The target is girdin-like isoform X1 from Cyprinodon tularosa, possibly just one domain of it.

Target sequence: MGSSASTPTSKNQDTENRKADSKLKTLQEDNKKLLHTLNQIKDQLETQKSNLCGQLEEVEKQREECKKELRLVDEEINKKETSDGMEELLAKKEKMLKSLWDLNMKKKNDEIKLLNIEKELEPIDIQLK

Starting minibinder sequence: SEEEEEDEELEKEIEAALSAAVETGDAELFSRALDLAKKLKDLSRKIRALTRISDAMKKEMAQ

Backbone model:
Amino acid sequence: MGSSASTPTSKNQDTENRKADSKLKTLQEDNKKLLHTLNQIKDQLETQKSNLCGQLEEVEKQREECKKELRLVDEEINKKETSDGMEELLAKKEKMLKSLWDLNMKKKNDEIKLLNIEKELEPIDIQLK
Amino acid sequence: SEEEEEDEELEKEIEAALSAAVETGDAELFSRALDLAKKLKDLSRKIRALTRISDAMKKEMAQ
């Protein structure tokens, strides 16, 4: 191997530059693929979020209908002067309170799922900026 | 579960590959970490791994 400083040194620098350029290009291509994957995950999470929002709208609608029926049952109970039919009204009230409790729990569970989706989206959004 | 155990093993391999990639600057080790992260089944683990790898790759490209 020759010891001439100008020729061997210049050839070694070109080789080092080509290796650095190839390394950078590979990193850039892989990072682009990575960001594309994060976009796909984001689209999946946005779809899940949209579905949960629709479920919450329906739950709120059902909760309001249940509350209206409970007010009607309570009015009937308060009008009763005798015990005739009272057992049936109380059973109806109990059933509707149980339905309202189930709807409240579903609302809470869906809201927790939404918060978790938003927590998963945060780091993705940071990377995609 | 079997999927959770697989993900835990993958996370160990990802951390090893990424640590070596950061220490050496070797682009092939970054590529390996990325390939392993794509195999993760749990979405939260996958997001965490991909974001860690992206951060490390950006820092390497900035040098």

All structures and effects described here were computed rather than measured, and real binding may differ.

## Mutant 1: M61→P

M61→P was predicted to be severely damaging. Near the end of the binder's third helix, M61 had rested against target L24, L27, Q28 and N31, whereas the mutant could not be placed reliably on the target. Proline lacks methionine's reach and disrupts helical hydrogen bonding, either of which could explain the loss. The starting design remained the template for further changes.

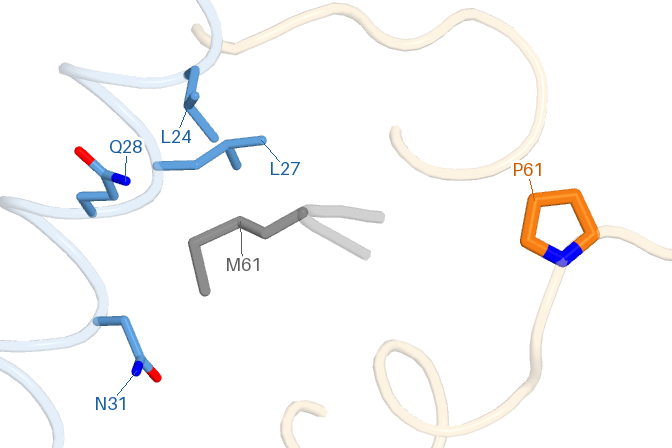
M61→P laid onto the template's pose near target L24, L27, Q28 and N31, with the old side chain gray, the new one orange and target residues blue. The close-ups each come from a single predicted structure, whose polar contacts are dashed; the text counts only contacts that most of the models share.

## Mutant 2: K58→Q

Predicted affinity decreased sharply with K58→Q, which was not kept. K58, in the third helix, had hydrogen-bonded to target Q127, including its backbone. Glutamine can also donate hydrogen bonds, but it is shorter and uncharged, and may have been unable to replace these. No dependable binding mode emerged.

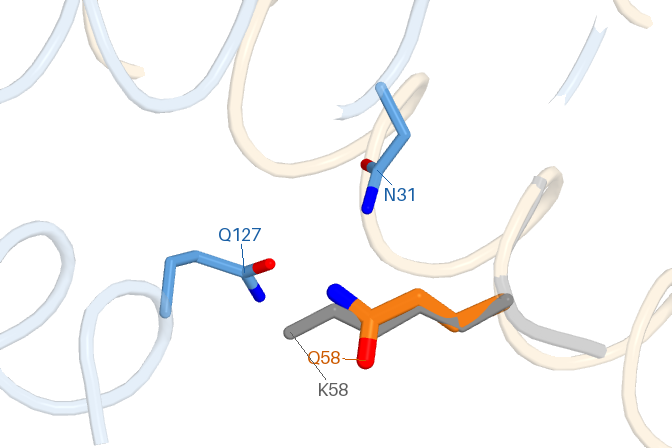
K58→Q overlaid on the template's pose, with target N31 and Q127.

## Mutant 3: K58→T

K58→T was computed to be highly unfavorable and was discarded. Threonine is shorter still and less suited to a helix, and the complex was again uncertain. The two mutants together suggested that this template relied on lysine's reach or charge near target Q127.

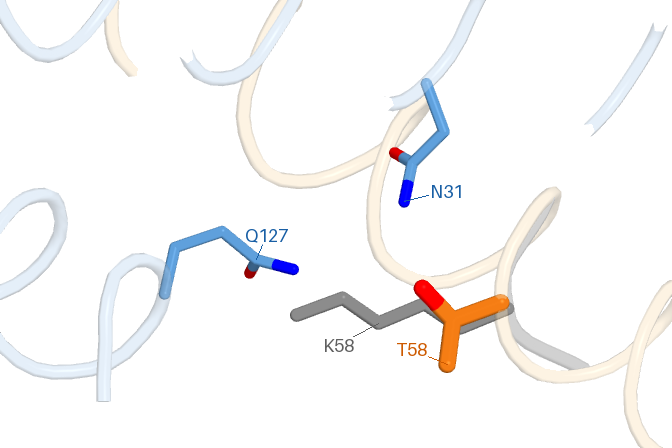
K58→T with target N31 and Q127.

## Mutant 4: M57→S

M57→S was predicted to diminish binding greatly, so methionine stayed. From the third helix, M57 had lain across target L27, D30 and N31. The mutant had no convincing position on the target, plausibly because a small, polar serine could not cover the hydrophobic L27.

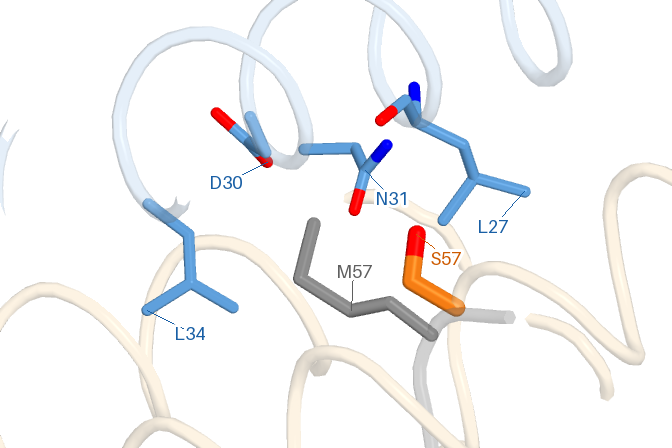
M57→S with target L27, D30, N31 and L34.

## Mutant 5: L50→S

With L50→S, predicted affinity fell steeply, and the template was unchanged. L50, midway along the third helix, had nestled against target L34 and L38. Serine probably left these leucines without a nonpolar partner, although the modelled complex was too uncertain to confirm this.

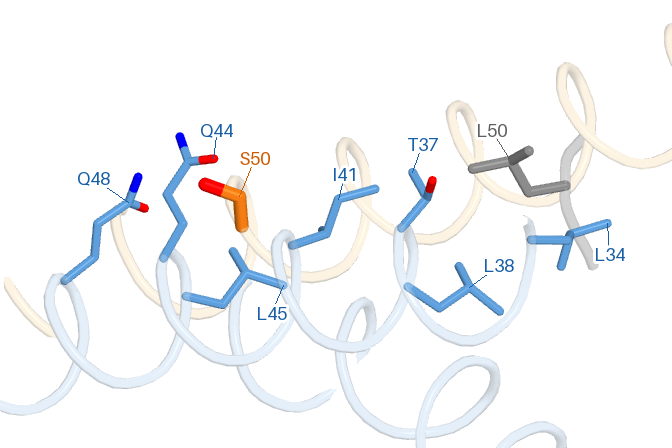
L50→S set onto the template's pose, with target residues including L34, T37, L38 and I41.

## Mutant 6: L43→F

L43→F was predicted to be advantageous, and the mutant became the template. Both leucine and phenylalanine at this third-helix position touched target I41 and L45. An aromatic ring is a reasonable match for such nonpolar neighbors, but the contacts did not reveal why it fared better.

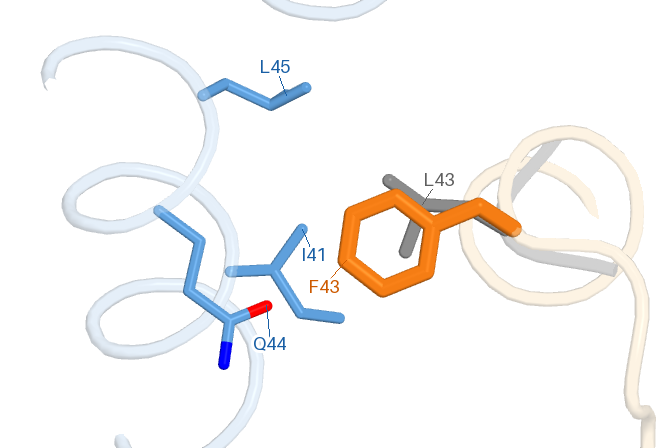
L43→F with target I41, Q44 and L45.

## Mutant 7: T51→Y

T51→Y was predicted to be very harmful and was dropped. In the template, T51 of the third helix sat against target L38, P123 and Q127, where two target helices run together. The mutant gave no trustworthy complex, perhaps because tyrosine was too bulky for that space.

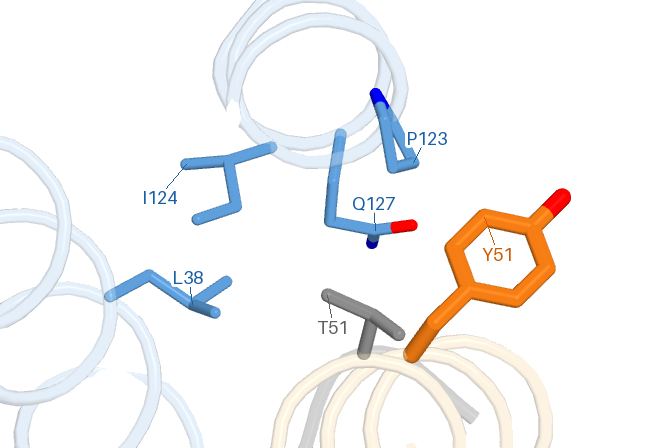
T51→Y with target L38, P123, I124 and Q127.

## Mutant 8: T51→I

T51→I was predicted to boost binding substantially, and it joined F43 in the new template. I51 kept the contacts with target P123 and Q127, though not with L38. Isoleucine branches close to the backbone, as threonine does, but has no hydroxyl, so it probably offered the proline ring a compact, more hydrophobic partner.

Other binder residues adjusted too. D55 gained a hydrogen bond to target Q127, and E60 came into contact with target K23. Meanwhile, S54 lost its close packing with Q127 and K58 lost its hydrogen bonds to that residue, which suggested that those bonds were dispensable in this setting.

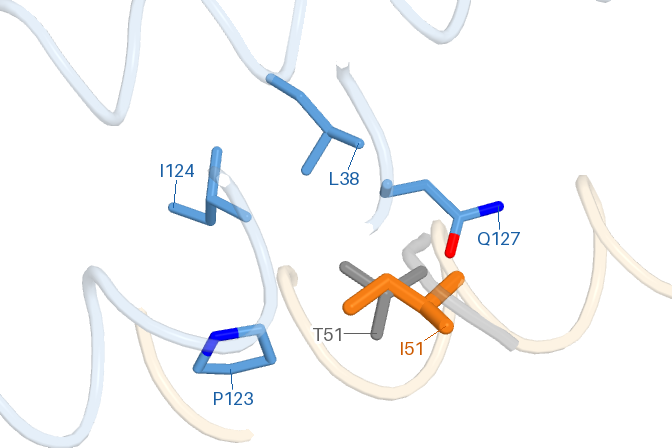
T51→I with target L38, P123, I124 and Q127.

## Mutant 9: D55→N

D55→N was predicted to be tolerated, with no clear gain, so aspartate was retained. Both side chains hydrogen-bonded from the third helix to target Q127. They are similar in shape and can each accept a hydrogen bond, so the negative charge appeared unnecessary.

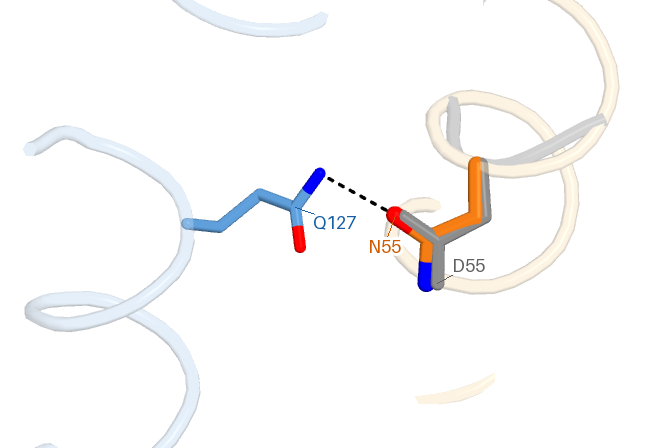
D55→N with target Q127.

## Mutant 10: I51→Q

Predicted affinity decreased markedly with I51→Q, and isoleucine stayed. Where I51 had met target P123 and Q127, glutamine yielded no reliable arrangement. It is longer, more flexible and polar at its tip. Taken with threonine and tyrosine, this suggested a site suited to compact, β-branched side chains, preferably nonpolar ones.

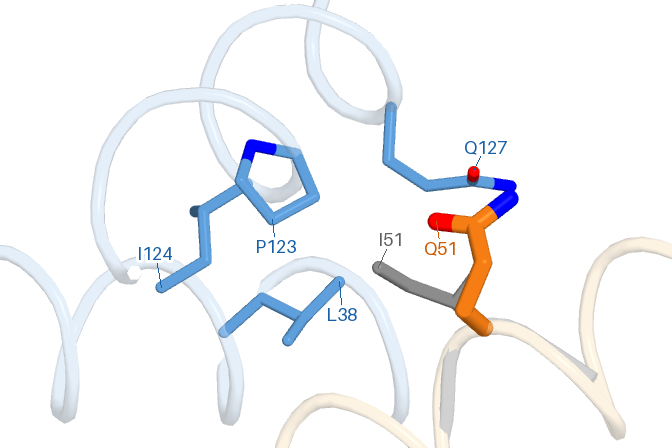
I51→Q superimposed on the template's pose, with target L38, P123, I124 and Q127.

## Mutant 11: M57→I

M57→I was computed to be about neutral and was not adopted. Isoleucine still touched target L27 but gave up methionine's contacts with D30 and N31, while binder S54 settled against target Q127. Set beside the serine mutant, this implied that hydrophobic cover for L27 was the main job of position 57.

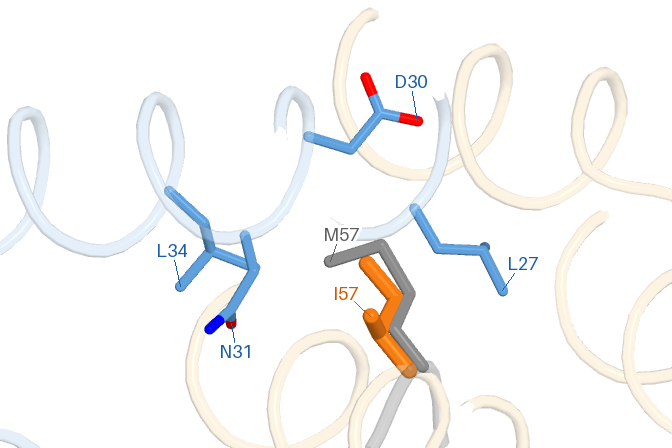
M57→I with target L27, D30, N31 and L34.

## Mutant 12: F43→V

F43→V was predicted to be harmless, though no improvement, and phenylalanine remained. F43 had leaned on target I41, Q44 and L45, whereas valine only grazed I41, L45 and E120. The contacts did not explain why this loss cost so little, and the result argued against crediting size alone for phenylalanine's earlier advantage over leucine.

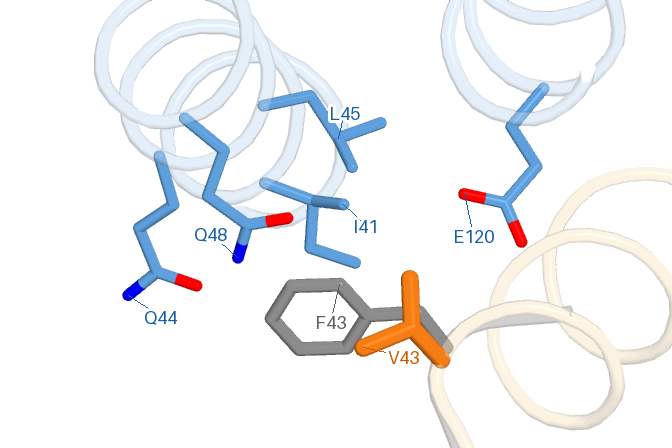
F43→V with target I41, Q44, L45, Q48 and E120.

## Mutant 13: F30→Y

F30→Y left predicted affinity essentially unchanged, and the template stood. In the binder's second helix, either ring lay against target L27. Tyrosine's hydroxyl made no new contact with the target, so the shared aromatic ring was probably what counted.

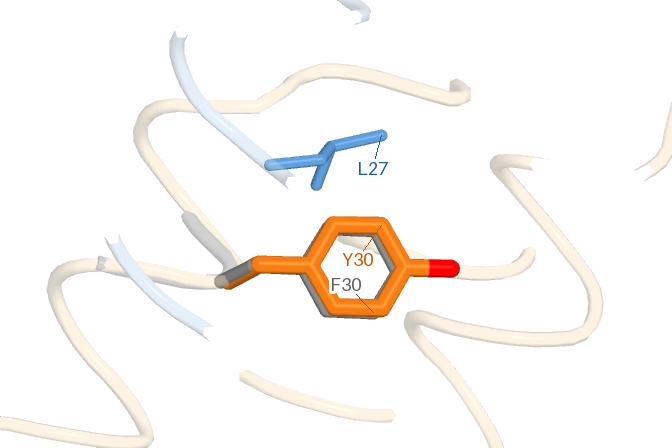
F30→Y with target L27.

## Mutant 14: I53→E

I53→E was computed to be strongly unfavorable and was set aside. I53, in the third helix, had supplied a nonpolar contact with target L34, and the mutant's placement was uncertain. A charged carboxylate is costly to shield from water, which probably made it a poor neighbor for leucine.

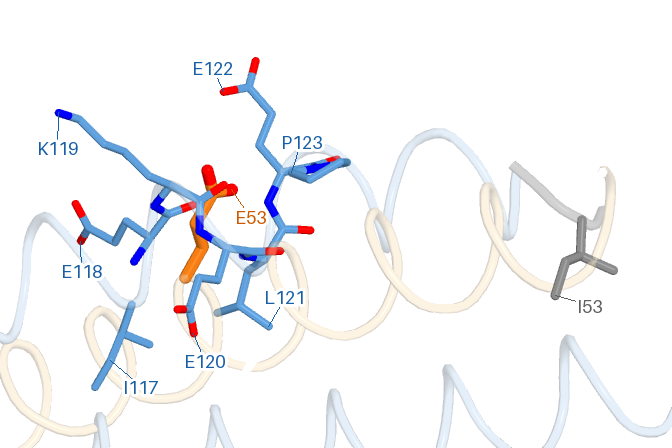
I53→E laid onto the template's pose, with target residues I117 through P123.

## Mutant 15: M61→D

M61→D was predicted to diminish binding severely and was not carried forward. In this template, methionine spanned target L24, L27 and Q28, but aspartate reached only L24. Binder E60 also lost its contact and salt bridge with target K23, and the distant binder F43 lost touch with target I41. A short, charged side chain seemed unable to anchor the helix end on the leucines, with effects that spread along the interface.

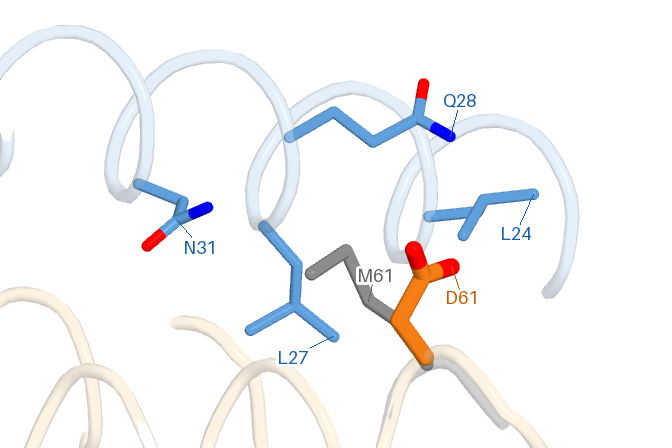
M61→D with target L24, L27, Q28 and N31.

## Mutant 16: I53→V

I53→V was predicted to be tolerated without benefit, so isoleucine was kept. Valine preserved the contact with target L34 despite having one carbon fewer. Compared with glutamate, it suggested that nonpolar character mattered more here than exact size.

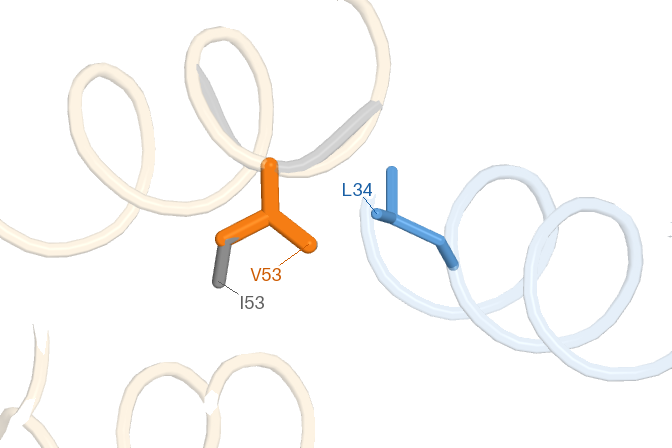
I53→V with target L34.

## The best design

The best design was mutant 8, carrying L43→F and T51→I. It was predicted to bind far better than the starting design, with a confidently modelled interface.

Final sequence: SEEEEEDEELEKEIEAALSAAVETGDAELFSRALDLAKKLKDFSRKIRALIRISDAMKKEMAQ

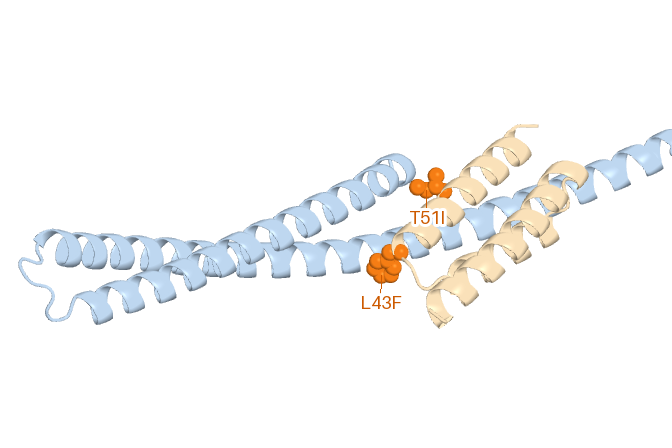
The final complex, with the target pale blue, the binder pale orange and the changed side chains at binder positions 43 and 51 as orange spheres.

## What this target wants

The predictions favored a helical binder that covered the target's hydrophobic stripe of L24, L27, L34, L38, I41 and L45 and also reached P123 and Q127. Along the stripe, they favored a long nonpolar methionine at binder position 61, methionine or isoleucine at 57, isoleucine or valine at 53, and leucine at 50. Binder position 51, facing target P123, gave the largest predicted gain, with the compact, hydrophobic isoleucine. Phenylalanine did better than leucine at 43, though valine later matched it, and either phenylalanine or tyrosine served at 30.

Among the binder's polar residues, aspartate or asparagine at 55 could hydrogen-bond to target Q127. Lysine was the safest choice at 58, although its replacements were tested only in the starting design. Binder S31, S54 and E60 formed polar contacts with target D30, N31 and K23, respectively, but were never varied.

The predictions disfavored serine at binder positions 50 and 57, acidic residues at 53 and 61, proline at 61, glutamine or threonine at 58, and bulky or long polar side chains at 51.